Improving a minibinder against tRNA-yW synthesizing protein 5

The target is tRNA-yW synthesizing protein 5, from Theria.

Target sequence: MVMDNFLIQVTGKKRVVLFSPRDAQYLYLSGTKSEVLNLDNPDLNKYPLFFKARRFECVLEAGDVLFIPALWFHNVISEEFGVGVNVFWKHLSSECYDKTDTYGNKDPTAASRAIQILDRALKTLEVLPEEYRDFYARRMVLRIQDKAFSSNYE

Starting minibinder sequence: MTTFELQITDDDTGKTSILEITVSRDENGKPRATLKRLDIPNSEAVTFDPDEGRVQNDDFLVTLSVN

Predicted structure:
């Protein structure tokens, strides 16, 4: 989610598992969602890097409020019937967001454009033999780590 | 029927938004929610259910979840 969120538990109990966006590389993302389905017993044979993602967990009871910052990943693991309310608001100025985003799940416009440009660049590499494509892909990763990452680039 | 009032102040501008959220059940026992902007004079309440999380306005998106 690209917005900040308050999750307000109204009735029942809800177990919430959170992961920082800094751990995105360990979450096996397909688009905006993780391919790891069972967070309590993940298939580490299929998803061996998942154990590196730091897990944050809490239980919400009626009346509890959880703040989930923008870009954080969360999953709700409900053990009983419950009702919650989410209140989302923009973390960035309004012009940064996709104006067609009715559900609050689209990337900021600049990010979407950057991903489209990257996809075209990767397609250009496909005309090269595998060894050359692999070498230049690795160089692209190094440049991204050098220019865009705020801390670790691994 | 449960009613929440959220007061959210933007630290940079000092602008305060006040949301009144009421959660109730319809005649069939299905959860429903109503959102009203108390900081906006004459604002109308918007009712929604878990199947249709909907944007209230450009400032906030409010959804109801049932598990």
């Amino acid at each position: 989610m690209v917005m900040d969120n308050f999750l307000i538990q109204v009735t029942g109990k809800k177990r919430v598992v959170l992961f920082s966006p800094r751990d995105a590389q360990y979450l096996y993302l397909s688009g905006t969602k993780s391919e790891v389905l069972n967070l309590d017993n993940p298939d580490l044979n299929k998803y061996p890097l998942f154990f590196k993602a730091r897990r944050f967990e809490c239980v919400l009871e009626a009346g509890d409020v959880l703040f989930i910052p923008a870009l954080w990943f969360h999953n709700v693991i409900s053990e009983e019937f419950g009702v919650g309310v989410n209140v989302f608001w923009k973390h960035l100025s309004s012009e940064c967001y996709d104006k067609t985003d009715t559900y609050g799940n689209k990337d900021p416009t600049a990010a979407s454009r950057a991903i489209q440009i990257l996809d075209r660049a990767l397609k250009t590499l496909e005309v090269l033999p595998e060894e050359y494509r692999d070498f230049y892909a690795r160089r692209m990763v190094l440049r991204i780590q050098d220019k865009a990452f705020s801390s670790n680039y691994e | 029927m449960t009613t929440f009032e959220l007061q959210i102040t933007d630290d940079d501008t000092g602008k305060t938004s006040i949301l009144e959220i009421t959660v109730s059940r319809d005649e069939n026992g299905k959860p429903r929610a109503t959102l009203k902007r108390l900081d906006i004079p004459n604002s109308e309440a918007v009712t929604f259910d878990p199947d249709e999380g909907r944007v209230q306005n450009d400032d906030f998106l409010v959804t109801l979840s049932v598990n």

All structures and binding effects described here are computed predictions, and none should be taken as an experimental measurement.

The first candidate carries F60→V, and its interaction with the target is predicted to lose strength against the parent sequence, which is the best design so far. Binder F60, in strand 6, rests against target W89. With valine there, the model cannot place the binder reliably. A short branched side chain probably cannot replace the broad surface that a phenyl ring offers to tryptophan.

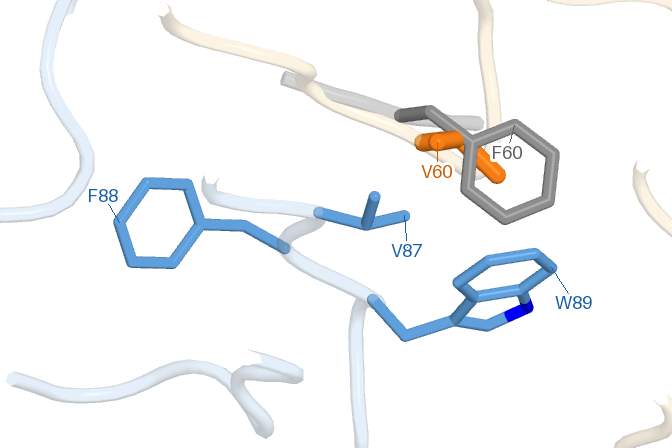
F60→V near target V87, F88 and W89, with the old side chain in gray, the new one in orange and target residues in blue. Throughout, dashed lines are the polar contacts of just the one model drawn; the text counts only contacts that most of the models share.

For L64→V/V66→L, the model expects binding to fall. Both positions lie in binder strand 6, where L64 contacts target V83 and V66 contacts target F81. The candidate has no dependable binding pose. Each residue stays hydrophobic while one shrinks and the other grows, which suggests that shape matters here, though either mutation could be responsible.

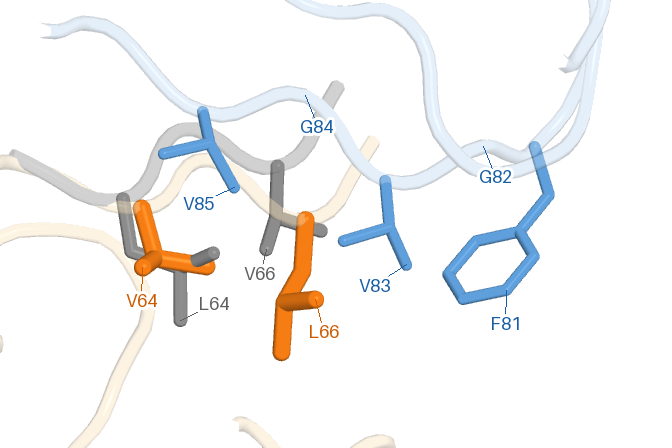
L64→V/V66→L beside target residues F81 through V85.

Comparing D10→S/T63→E/S65→H with the parent sequence, the predicted advantage goes to the candidate. Binder position 10, in strand 1, has no lasting target contact before or after. In strand 6, E63 keeps the backbone pairing with target N86 but gives up threonine's side-chain hydrogen bond to it. Binder H65 preserves the backbone pairing with target G84, lies against G84 and V85, and hydrogen bonds to target K14 and N86. Histidine's longer reach and polar ring offer a plausible explanation, but its share of the gain is not isolated. All three mutations are carried forward.

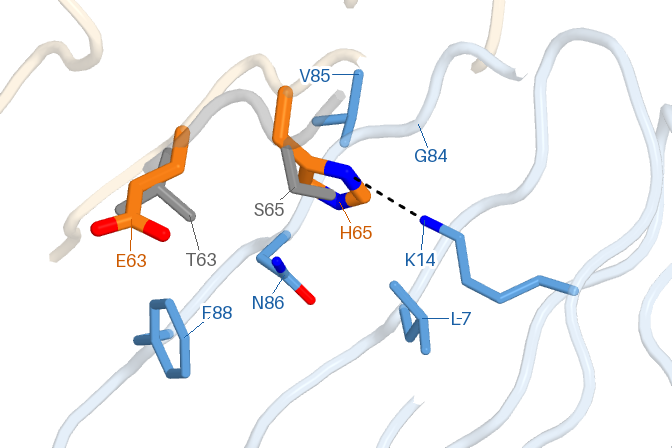
S65→H and T63→E with target L7, K14, G84, V85, N86 and F88.

Bearing V23→W/Q56→L/E63→V, the binder is predicted to bind much less strongly, and its placement becomes uncertain. In the parent sequence, V23 in strand 2 touches target V10, Q56 in strand 5 hydrogen bonds to the backbone of target T102, and E63 pairs with target N86. Tryptophan may crowd the first site, leucine cannot make the side-chain bond at the second, and valine puts a nonpolar group near a polar residue at the third. These effects cannot be separated.

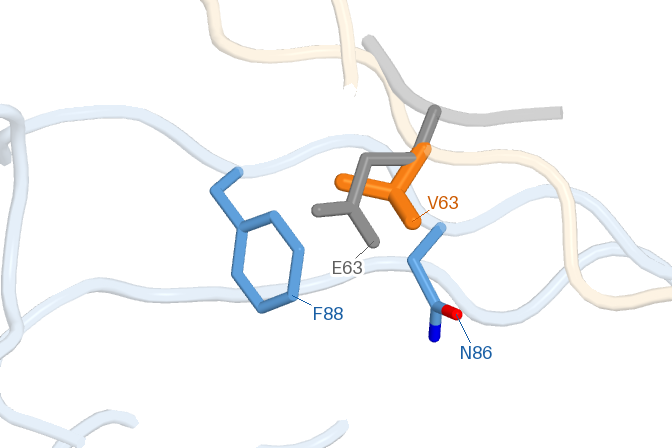
E63→V beside target N86 and F88.

The interaction made by the L64→Q candidate is predicted to lose a great deal of strength. Binder L64 now only grazes target V83, G84 and V85, yet glutamine leaves the model without a reliable pose. Such light contact does not explain the size of the loss. Leucine may help hold strand 6 in shape, a role that a polar amide or a shorter valine could fill poorly.

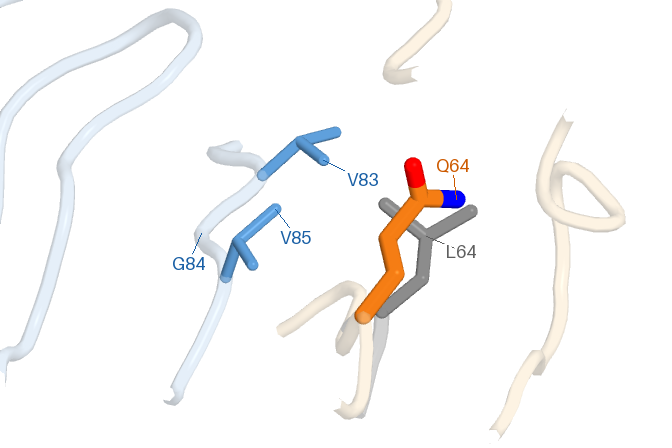
L64→Q alongside target V83, G84 and V85.

For D58→V/L64→V, the model expects binding to fall sharply and finds no convincing arrangement of the complex. Binder D58 sits in a loop at the fringe of target K90, so valine removes a potentially favorable charge. Position 64 is again shortened beside target V83 through V85. Every replacement of L64 has accompanied a loss, although the loop mutation may contribute here.

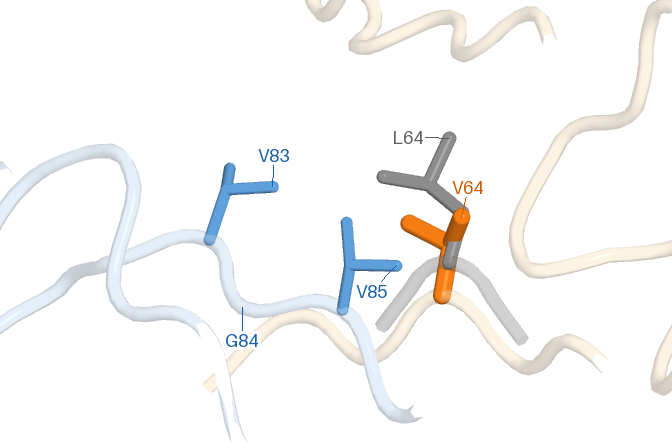
L64→V next to target V83, G84 and V85.

Between L6→N and the parent sequence, predicted binding favors the parent by a wide margin. Binder L6, in strand 1, nestles among target F6, I8 and V87. The asparagine candidate cannot be positioned with confidence. An amide in this hydrophobic patch would probably give up its bonds to water without finding new partners.

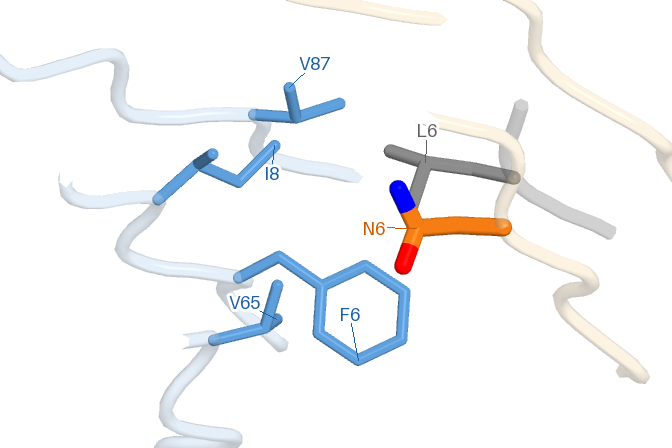
L6→N among target F6, I8, V65 and V87.

With R54→Q/F60→M, the binder is expected to bind far more weakly, and no trustworthy pose emerges. Binder R54 reaches from a loop to target Y103, while F60 meets target W89. Glutamine is shorter than arginine and uncharged, and methionine is hydrophobic but has no ring. The result fits a preference for an aromatic residue at position 60, but the loss of arginine could also account for it.

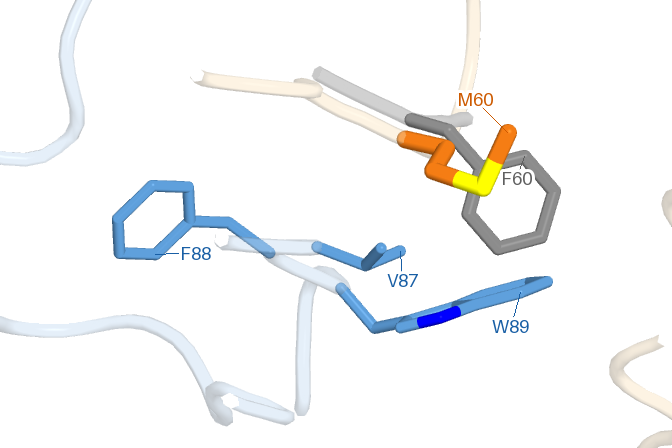
F60→M near target V87, F88 and W89.

The interaction made by the I8→V/R54→E/V55→T candidate is predicted to be much weaker, with its geometry unresolved. Binder I8, in strand 1, normally touches target W89, and valine trims it by one carbon. Glutamate reverses the charge of binder R54 beside target Y103. Binder V55, in strand 5, has no persistent target contact, so threonine might act through the fold. No single mutation can be blamed from this candidate alone.

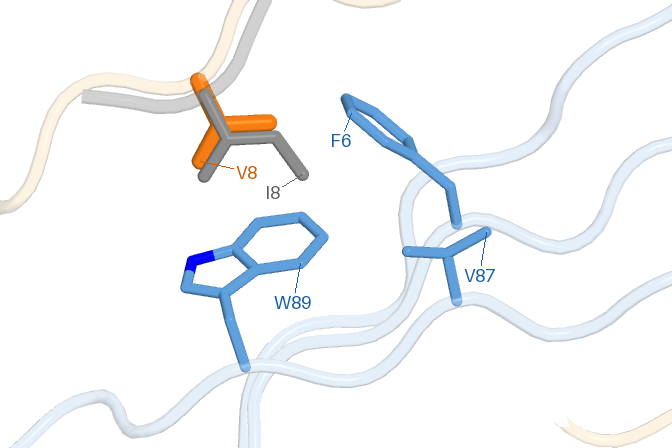
I8→V with target F6, V87 and W89.

For L6→I, the model expects binding to rise. Isoleucine keeps the contacts with target I8 and V87, though it loses the one with target F6 in this pose. Elsewhere, binder F4 shifts from target V10 to V85, binder I21 leaves target V85, and binder D12 gains a hydrogen bond to the backbone of target S94. Unlike asparagine, isoleucine keeps the site hydrophobic, and its branching near the backbone suits a strand. That may explain a gain that is not obvious from its own contacts. The mutation joins the parent sequence.

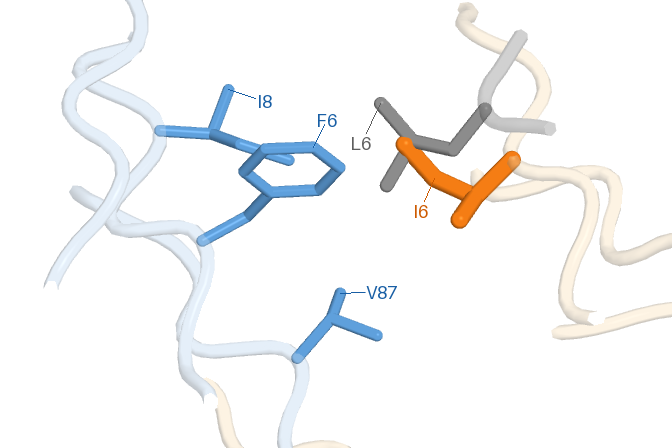
L6→I among target F6, I8 and V87.

When I8→V alone is set against this new parent sequence, the parent has a large predicted advantage. The contact between binder I8 and target W89 gives way to an uncertain pose. Even this conservative mutation is enough for a major loss, perhaps because isoleucine's extra carbon fills space beside the tryptophan.

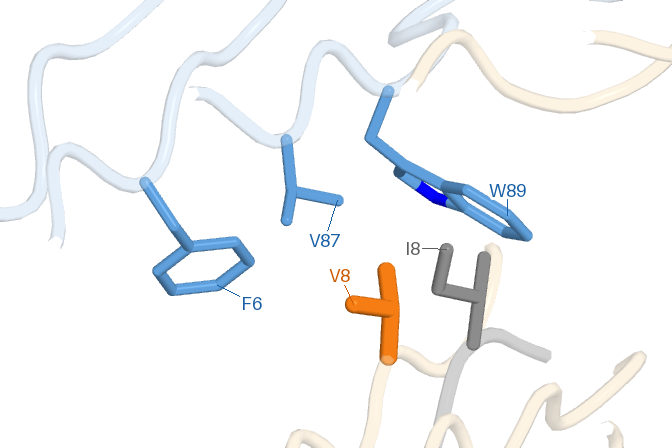
I8→V beside target F6, V87 and W89.

Bearing V23→F, the binder is predicted to hold the target much less strongly. The ring keeps valine's contact with target V10 and also reaches target V83. However, binder F4 moves from target V85 to G63 and V65, binder I6 loses target V87, and binder D12 loses its bond to target S94, while binder I8 picks up target F6. The added bulk seems to disturb the surrounding fit, as tryptophan may have done. A side chain can touch more of the target and still lower predicted binding.

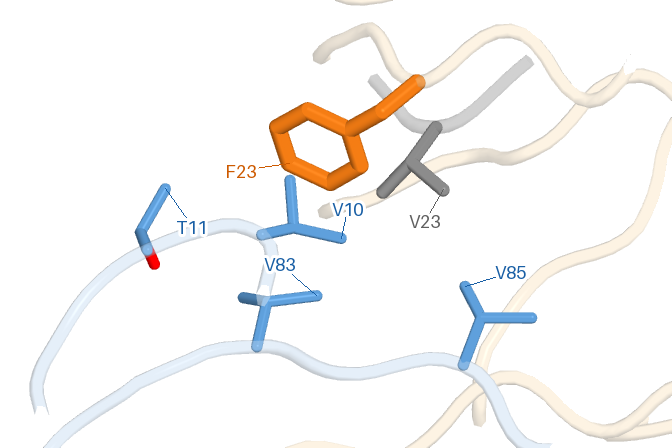
V23→F with target V10, T11, V83 and V85.

The interaction made by the D12→N candidate is predicted to keep about the strength of the parent sequence. In its binder loop, D12 touches target S93 and hydrogen bonds to the backbone of S94. Asparagine instead bonds to the backbone of target H91 and touches L92. Binder D11 also gains target H91 and binder I8 gains target F6, while binder I6 loses target V87. The loop appears to trade one set of contacts for a comparable one, and the mutation is not retained.

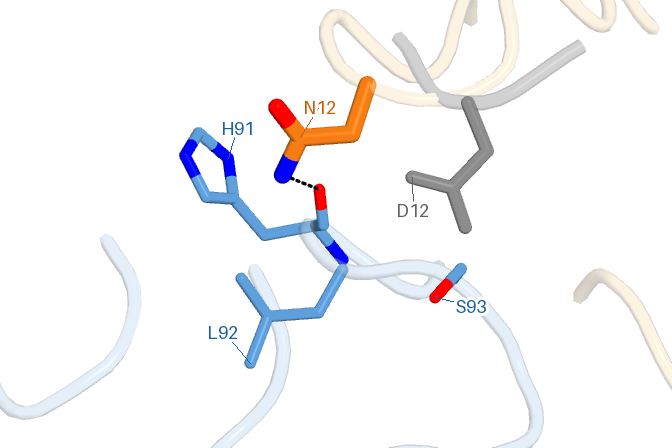
D12→N near target H91, L92 and S93, with the old binder overlaid on the new pose.

For V23→T, the model expects a steep fall in binding and cannot settle on a pose. Threonine is close to valine in size but replaces a methyl group with a hydroxyl at the position facing target V10. Taken with the aromatic replacements, this suggests that binder position 23 needs to be both compact and nonpolar.

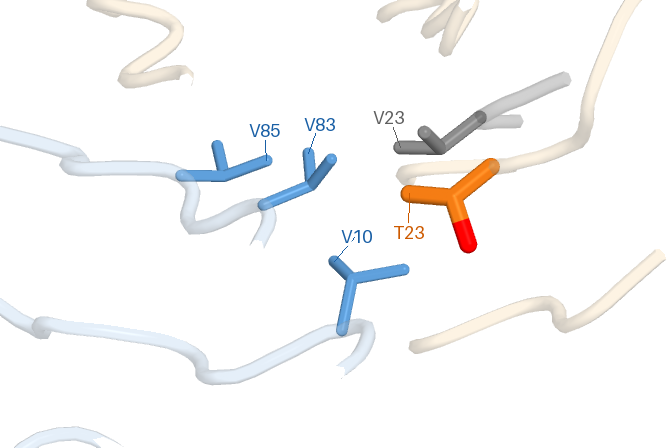
V23→T near target V10, V83 and V85.

In the comparison of D11→A/Q56→K with the parent sequence, predicted binding favors the candidate. Binder D11 has no stable target contact, whereas alanine at this loop position rests against target H91. Binder K56 gives up glutamine's hydrogen bond to target T102 and finds no regular partner. Binder F4 exchanges target V85 for V10 and G63, and binder I8 gains target F6, while the bonds from binder D12 to target S94 and binder D58 to target K90 disappear. A small uncharged residue may let the loop sit more comfortably, or the more positive overall charge may help. Neither mutation is tested alone, and both are carried forward.

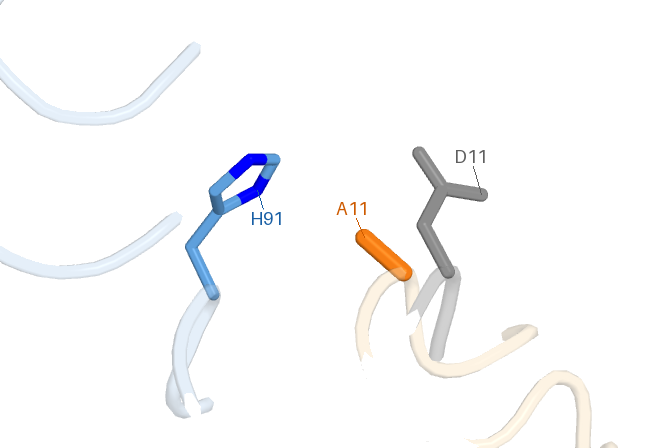
D11→A beside target H91, with the old binder superimposed on the new pose.

With I8→V/N42→D, the binder is expected to bind far less strongly. Binder V8 still reaches target W89 but no longer touches F6. Position 42, in a binder loop, stays without a lasting contact. Binder D58 regains its backbone bond to target K90, but binder D12, F48 and R54 lose target L92, V85 and M1, respectively. The earlier result for I8→V alone makes it the likelier cause.

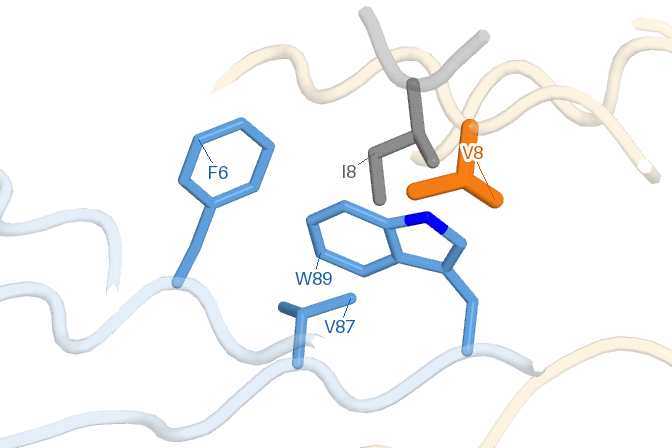
I8→V shown with target F6, V87 and W89.

The interaction made by the T2→K/Q7→A/I8→V candidate, altered entirely in strand 1, is predicted to lose strength. Binder T2 only brushes target V10, whereas lysine lies against it and hydrogen bonds to its backbone. Binder position 7 skims target F6 with either side chain, and V8 again keeps target W89 while losing F6. Binder A11 gains target L92, and binder D12 leaves L92 to bond with target S94. Binder F4 loses target G63, and binder I6 loses target V87. The decline is milder than with the other V8 candidates, so the accompanying mutations may partly compensate.

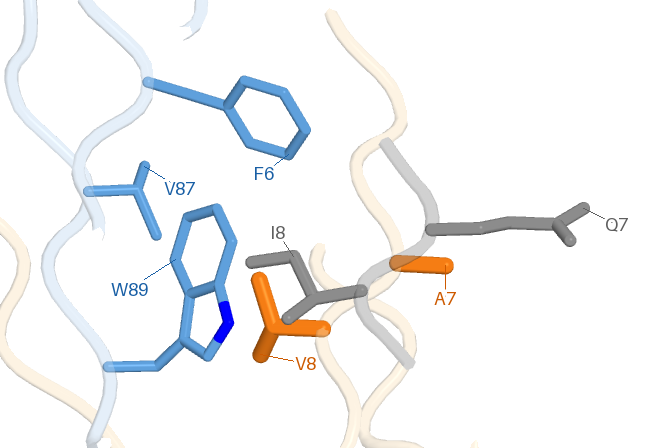
I8→V and Q7→A near target F6, V87 and W89.

For I8→V alone on the current parent sequence, the model expects binding to fall sharply. Valine retains target W89 and loses F6, while binder D12 separates from target L92 and binder F48 from target V85. The mutation is costly on both parent sequences where it is isolated, supporting the inference that isoleucine's full length helps seat strand 1 against the target.

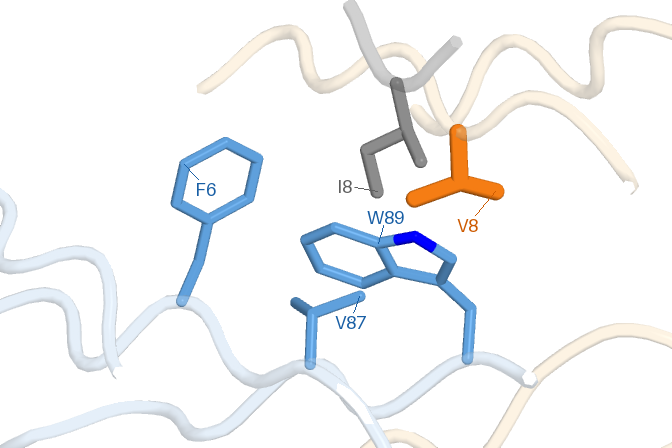
I8→V in relation to target F6, V87 and W89.

The best design overall carries L6→I/D10→S/D11→A/Q56→K/T63→E/S65→H. It is predicted to bind far better than the starting design, and its interface is modelled with confidence.

Final sequence: MTTFEIQITSADTGKTSILEITVSRDENGKPRATLKRLDIPNSEAVTFDPDEGRVKNDDFLVELHVN

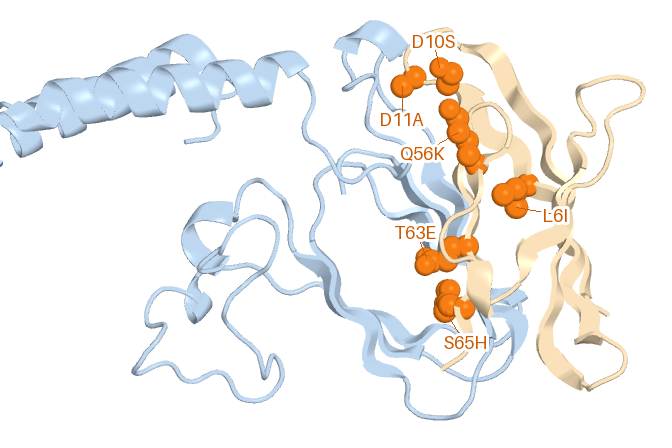
The whole final complex, with the target in pale blue, the binder in pale orange and side chains that differ from the start as orange spheres.

The predictions favor a binder that pairs a strand with the target's backbone and covers the neighboring hydrophobic surface with closely fitted side chains. Binder L61, E63, H65 and N67 make the backbone pairing with target F88, N86, G84 and G82, respectively. Histidine at binder position 65 adds polar contacts with target K14 and N86, though its benefit is seen only in combination.

On the hydrophobic surface, the model prefers isoleucine at binder position 6, against target F6, I8 and V87, and at position 8, between target F6 and W89. It favors compact, nonpolar valine at position 23 against target V10, aromatic phenylalanine at position 60 against target V87 and W89, and leucine at position 64 despite its light contact. Binder F4, I21, P31, F48, V62 and V66 complete this surface. Binder R54, which hydrogen bonds to target Y103 and N105, seems worth keeping, although it is never mutated alone.

The predictions leave more freedom at the edge, where binder position 12 accepts aspartate or asparagine and alanine at position 11 fits beside target H91. They argue against polar residues at binder positions 6, 23 and 64, bulky rings at position 23, and shortening the side chain to valine at position 8 or 60.